Side-chain swaps in a minibinder against a bacterial YCII-related domain-containing protein

The starting design, a minibinder of 63 residues, lay with its first two helices against a helical face of the target, a bacterial YCII-related domain-containing protein. All structures and binding effects described here were computed, not measured.

Target sequence: MKYAAVIEYLQDAEVVNAHRPAHRAYLAGLLAEGKLAASGPFVDGFGALIVYEADSLEAAEALIQNDPFKAAGVFLRWTVREWKVVISSPTAMTVA

Starting design: QPPPKPPSPEVRRELIEALEELLEMRRNGGIDERQFRKNLAIFREIFARLGLGELFEAILRAQ

Modelled complex:
């Protein structure tokens, strides 16, 4: 099942930038384990969309809680909702 | 203990790039030494869990 997390970031670019490498590594690990469908920051720099692949809302919440950005205080607020993919385009979701 | 599945080339590339970014931040003073050691431990664990422990250590030795 997919869970879409919309996340608000701490407005402190130095803290966000200092912890971004560990956050990226964490997500790459989730991707390798089949636990991540997509991730990226909003272009305004104040948040992110992360789509998890998880067995429950509780499992998706645990993935958020274990993220280095959570421990660093970068994740201020978030909502997590189960998401059903009805229409998609793999080519439109290509990372440059 | 079954071996971990090898990560895709794309995942491997993402991990290498993220680690190199962390190492660059240390060289540039963009992260203090205590925070660097905490983040490095996170990387070590992730690489090891994915069967990339030797790659992790090789990248560190190349610094």
């Amino acid at each position: 099942m997919k869970y879409a997390a919309v996340i608000e970031y701490l407005q402190d670019a130095e803290v966000v930038n200092a912890h971004r490498p560990a956050h990226r590594a964490y997500l790459a690990g989730l991707l390798a384990e089949g636990k991540l469908a997509a991730s990226g920051p909003f272009v305004d720099g104040f948040g992110a969309l992360i789509v998890y692949e998880a067995d429950s809302l509780e499992a998706a919440e645990a993935l958020i809680q274990n993220d280095p950005f959570k421990a660093a205080g970068v994740f201020l607020r978030w909502t997590v909702r189960e998401w059903k993919v009805v229409i998609s385009s793999p080519t439109a979701m290509t990372v440059a | 203990q079954p071996p971990p599945k090898p990560p895709s080339p794309e995942v491997r590339r993402e991990l290498i790039e993220a680690l190199e970014e962390l190492l660059e931040m240390r060289r540039n003073g963009g992260i203090d030494e205590r925070q660097f050691r905490k983040n490095l431990a996170i990387f070590r664990e992730i690489f090891a869990r994915l069967g990339l422990g030797e790659l992790f250590e090789a990248i560190l030795r190349a610094q």

Nonpolar binder side chains, including Leu15, Leu22 and Phe43, covered a patch formed by target Pro21, Ala22, Ala25 and Ala28. At its edges, binder Glu14, Glu17 and Glu21 formed salt bridges with target Arg24, and binder Arg49 paired with target Glu33. Each new design was made from, and compared with, the best so far, termed the reference.

Against the reference, V11N likely lost on binding. Binder Val11 had rested on target Ala28, Leu31 and Ala32, whereas asparagine kept only Ala28, adding a hydrogen bond to its backbone. That bond apparently did not repay the lost nonpolar contact.

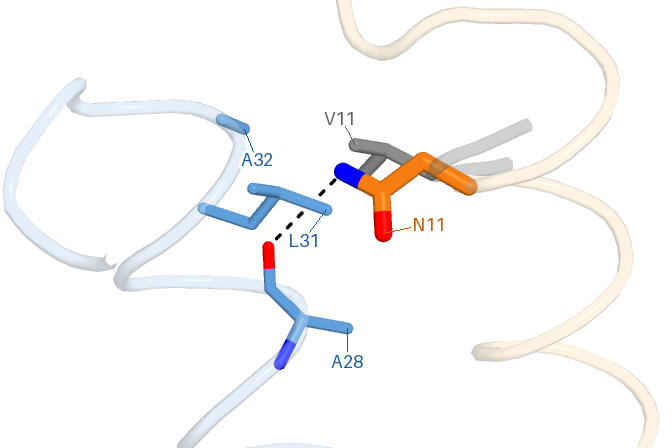
V11N beside target Ala28, Leu31 and Ala32, with the old side chain gray, the new one orange and target residues blue. These views use one predicted model apiece and draw its polar contacts as dashes; the text follows the consensus of the predictions, so the two can differ.

The I42M variant was predicted to bind more weakly than the reference. In the binder's second helix, methionine kept isoleucine's contact with target Pro68 and also reached Ala22. The contacts did not explain the loss, although ordering a more flexible side chain may have carried a cost.

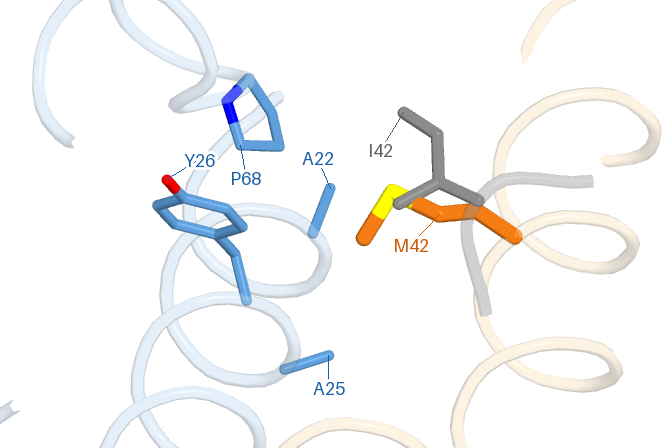
I42M with target Ala22, Ala25, Tyr26 and Pro68.

In this binder, P4E+I46V reduced computed binding. Loop position 4 made no lasting target contact with either side chain. Binder Ile46 had lain against target Ala25 and Tyr26, but the shorter valine only grazed Ala25 and Gly29, and binder Phe43 lost target Ala22. Thinner packing was a plausible cause, though the two swaps were not separated.

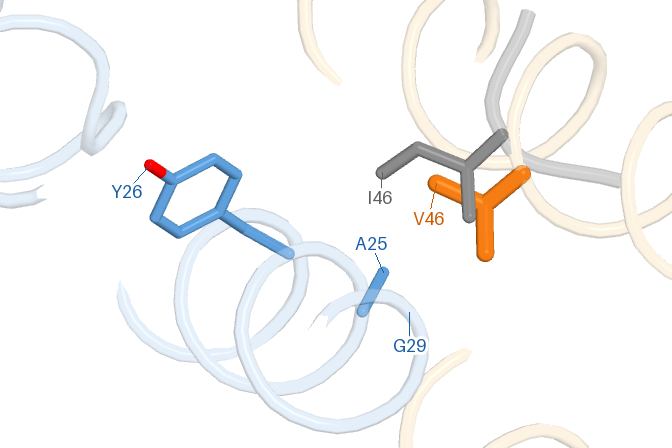
I46V with target Ala25, Tyr26 and Gly29.

Under N39S, the modelled interface became stronger, and this design became the reference. Binder Asn39, in the second helix, had brushed target His19 and Ala22; serine brushed only Ala22, while binder Ala18 gained contact with target Arg24. The helices may have settled differently, but the local contacts offered little explanation.

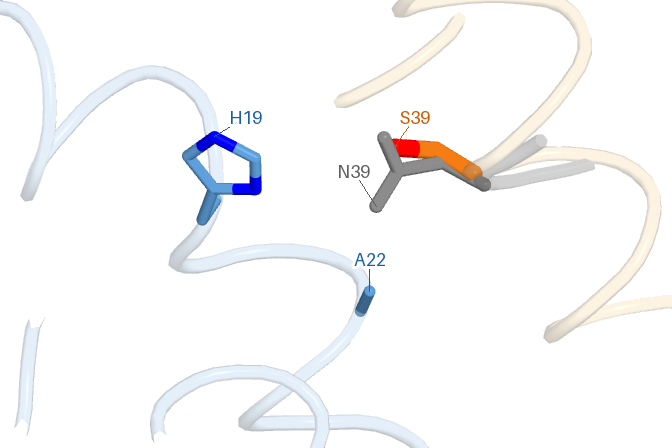
N39S with target His19 and Ala22.

Applied to this binder, L15F was predicted to be highly detrimental to binding. Binder Leu15 had fitted against target Ala25 and Ala28, and the phenylalanine could not be placed reliably. Its rigid ring was probably too bulky for that space.

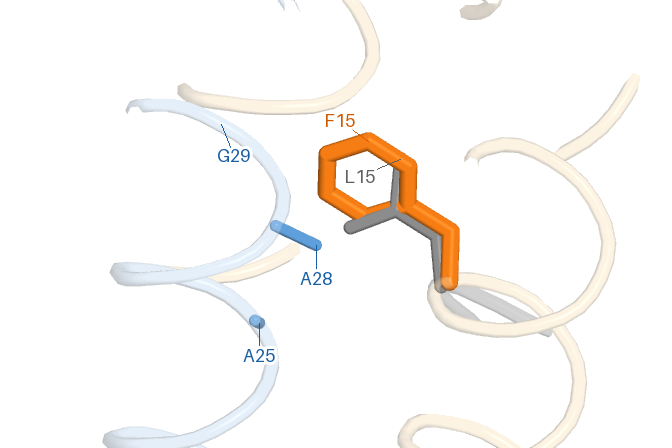
L15F with target Ala25, Ala28 and Gly29.

Against the reference, F43I likely won on binding, and it was carried forward. Isoleucine covered target Pro21, Ala22 and Ala25, as phenylalanine had. In the first helix, binder Glu10 gained target Leu31 and binder Ala18 gained target Ala25, while binder Val11 lost target Ala28. A compact aliphatic group may have seated better on these small residues than a ring.

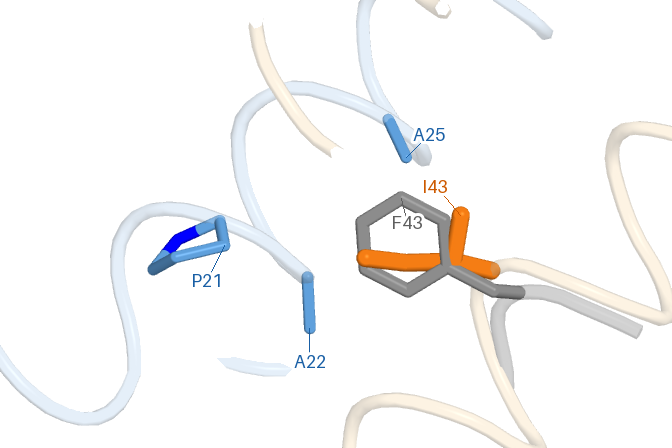
F43I with target Pro21, Ala22 and Ala25.

The A18I+M25L variant and the reference were predicted to bind about equally. Binder Ile18 added target Pro21 to its contacts with Arg24 and Ala25, but binder Leu25 kept only Pro21 where methionine had also touched target Asn17 and Ala18. A salt bridge from binder Glu21 to target Arg20 disappeared too, so gains and losses may have cancelled. Neither swap was kept.

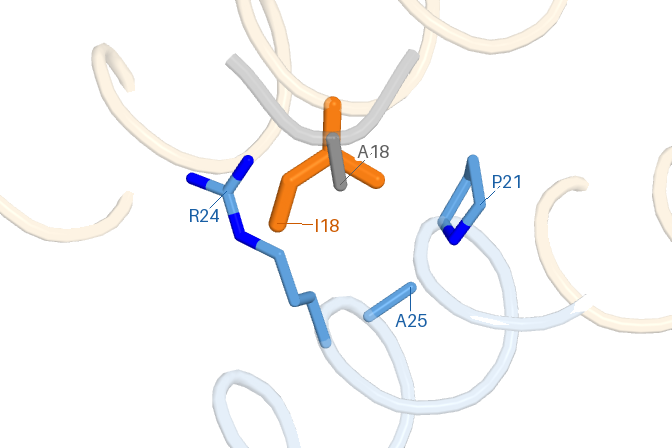
A18I with target Pro21, Arg24 and Ala25.

In this binder, M25A+S39Q left computed binding essentially unaltered and was not retained. Alanine at binder position 25 gave up methionine's contacts, while binder Gln39 hydrogen-bonded to the backbone of target Ala18 and Ala22 and leaned on His19 and Ala22. The new bonds possibly offset the lost packing.

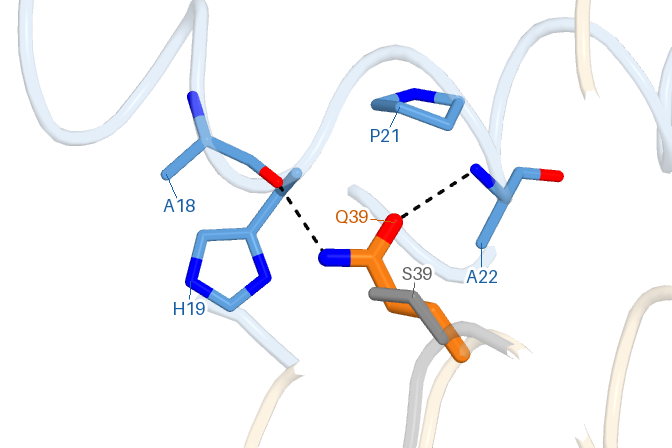
S39Q with target Ala18, His19, Pro21 and Ala22.

Under I46V alone, the modelled interface became neither stronger nor weaker, and the reference stood. Binder Val46 held target Ala25 but released Tyr26, suggesting that the tyrosine contact was dispensable in this background.

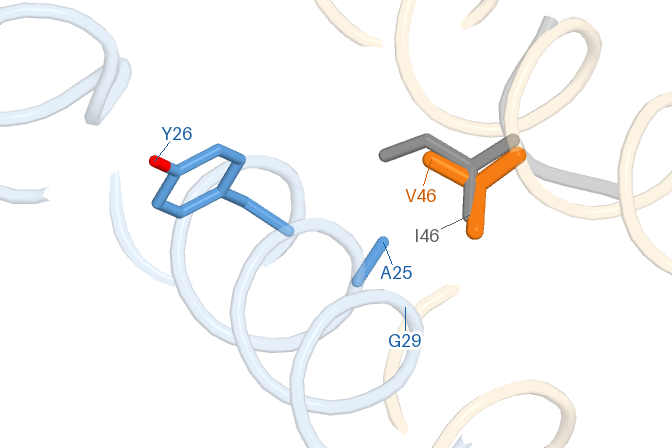
I46V beside target Ala25, Tyr26 and Gly29.

Applied together, M25L+I46V were predicted to benefit binding, and both entered the reference. Binder Leu25 kept target Ala18 and Pro21 but not Asn17, binder Val46 merely skimmed target Ala25 and Gly29, and binder Gln35 lost its hydrogen bond to target His19. These losses did not explain the gain. Since I46V alone had been neutral, the less flexible leucine probably contributed, either independently or in concert with valine.

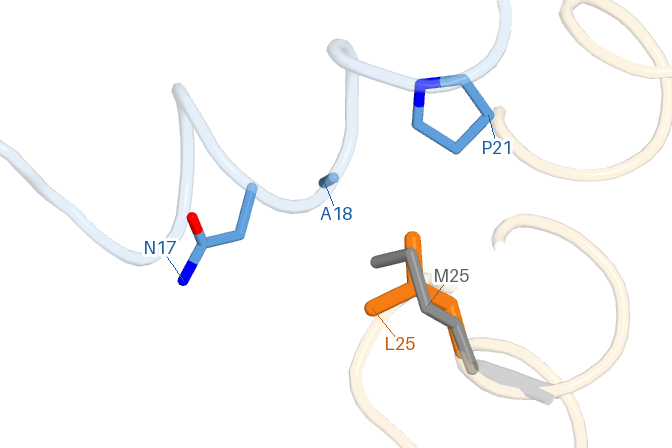
M25L with target Asn17, Ala18 and Pro21.

Against the new reference, L22I likely lost on binding. Both isomers touched target Pro21, but binder Ala18 lost target Arg24 and binder Glu21 lost its salt bridge to target Arg20, although binder Val11 regained target Ala28. Branching nearer the backbone may have shifted the first helix.

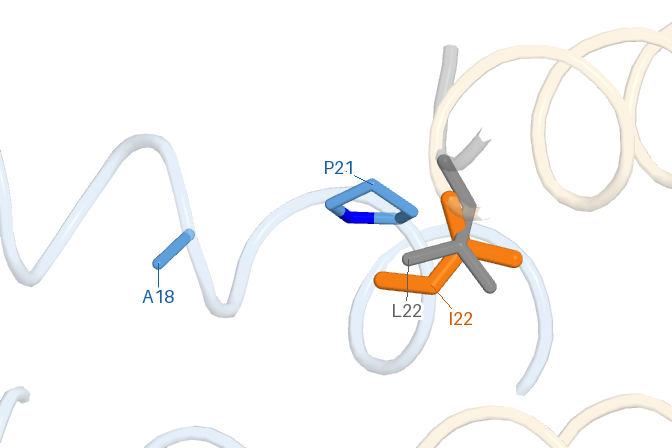
L22I with target Ala18 and Pro21.

The Q1S variant was expected to bind much like the reference, which stayed in place. Neither glutamine nor serine at the binder's amino terminus engaged the target consistently.

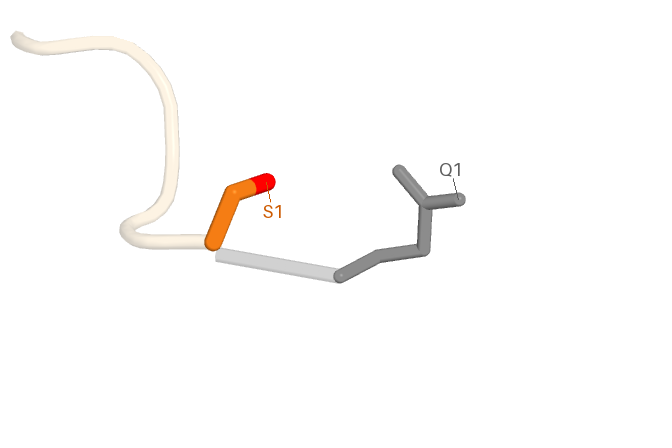
Q1S, with the old binder laid onto the new pose and no target residue near enough to draw.

In this binder, G30K+F47Y made no clear difference to predicted binding and was set aside. Binder Gly30, in a loop, had grazed target Ala18, whereas lysine found no stable partner. Binder position 47 stayed out of the interface with either ring. Binder Gln35 exchanged packing against target His19 for a hydrogen bond.

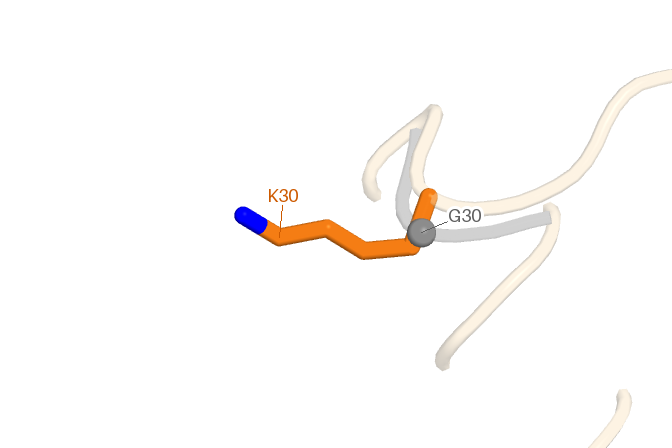
G30K, with no target residue near enough to draw.

Under E10R+D32T, the modelled interface kept about the same strength, and neither swap was adopted. Binder Glu10 had no persistent contact in this reference, while arginine reached target Val95 and hydrogen-bonded to its backbone. Binder loop position 32 remained unengaged. A contact so near the target's chain end may have been worth little.

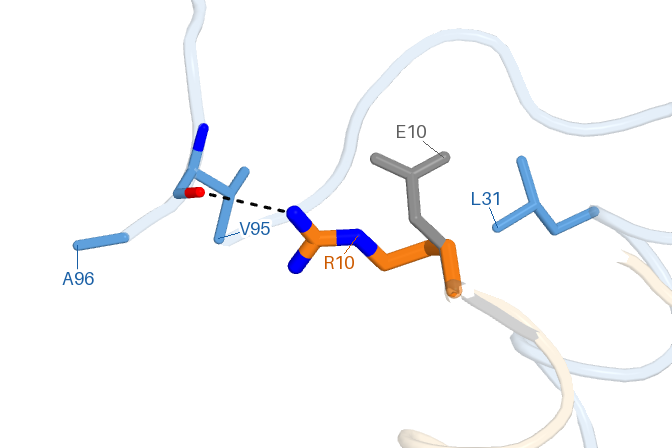
E10R with target Leu31, Val95 and Ala96.

Applied to this binder, L25F was predicted to harm binding. The ring added target Asn17 to leucine's contacts with Ala18 and Pro21, but binder Ile31 lost its hold on target Ala18. The extra bulk may have crowded the neighbouring loop.

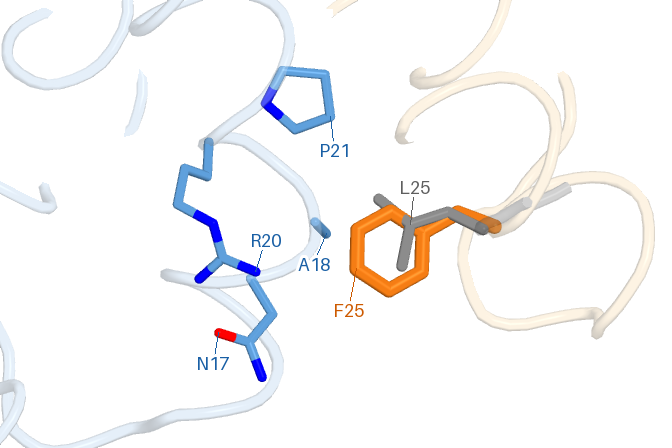
L25F with target Asn17, Ala18, Arg20 and Pro21.

Against the reference, L22F likely lost heavily on binding. Binder residue 22 moved from target Pro21 to Ala22, and the second helix gained contact with target Tyr26. Meanwhile binder Val11, Glu17 and Ala18 lost their respective contacts with target Ala32, Arg24 and Pro21, suggesting that the ring pried the first helix away.

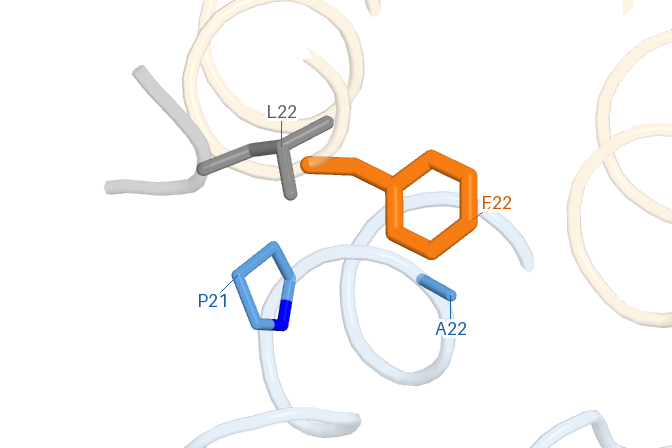
L22F with target Pro21 and Ala22.

The L60V variant was predicted to bind about as well as the reference and was not kept. Neither side chain at this position in the binder's third helix made lasting contact with the target.

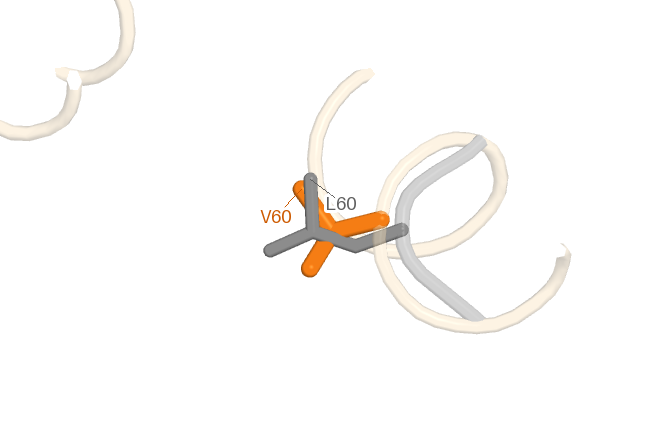
L60V, with no target residue near enough to draw.

In this binder, E14I+I31V did not appreciably alter computed binding, and the reference remained. Binder position 14 traded a salt bridge with target Arg24 for nonpolar contact with Ala28, while binder Val31 touched target Ala18 as isoleucine had. Binder Ala18 lost target Arg24 and Ala25, and the salt bridge to target Arg20 broke. The new packing and a restored hydrogen bond from binder Gln35 to target His19 may have compensated.

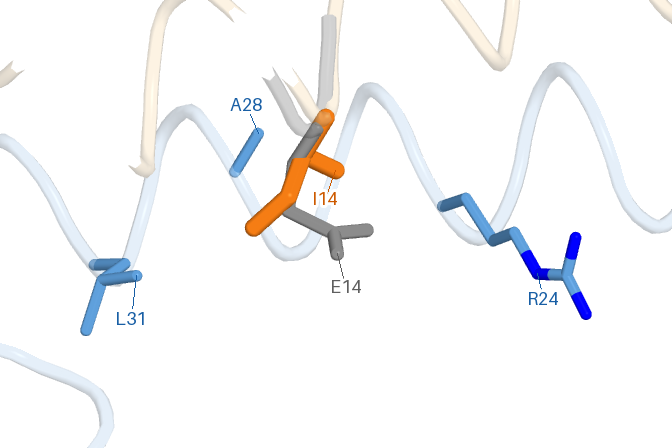
E14I with target Arg24, Ala28 and Leu31.

The best design overall carried M25L+N39S+F43I+I46V. It was predicted to bind far better than the starting design, with a confidently modelled interface.

Final design: QPPPKPPSPEVRRELIEALEELLELRRNGGIDERQFRKSLAIIREVFARLGLGELFEAILRAQ

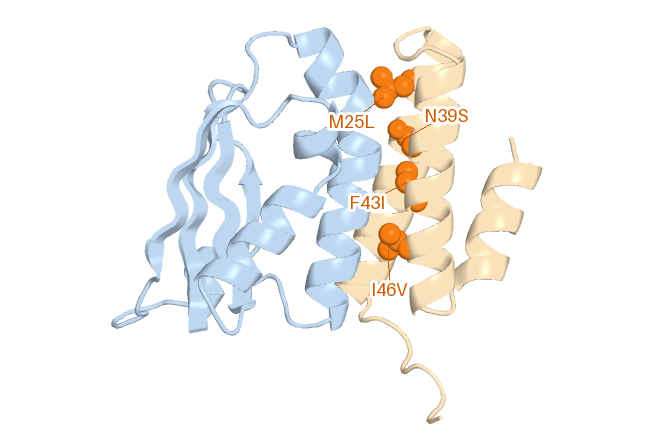
The final complex, with the target pale blue, the binder pale orange and side chains that differ from the start as orange spheres.

For this target, the predictions favored moderately sized aliphatic side chains over a face rich in alanine. Binder Leu22, Leu25 and Ile43 gathered around target Pro21, with binder Ala18 close alongside. Binder Leu15 covered target Ala25 and Ala28, binder Val11 and Leu50 met target Ala32, and binder Ile42 reached target Pro68. At the rim, binder Glu14, Glu17 and Glu21 paired with target Arg24, Glu21 also with target Arg20, and binder Arg49 with target Glu33, although Glu14 was replaceable in one double swap. Serine was preferred to asparagine at binder position 39, and valine sufficed at 46 in the later backgrounds.

The predictions disfavored phenylalanine at binder positions 25 and 43 and especially at 15 and 22, as well as asparagine at 11, isoleucine at 22 and methionine at 42. Designs altered only away from the main interface changed little, and extra contacts alone were an unreliable guide to better predicted binding.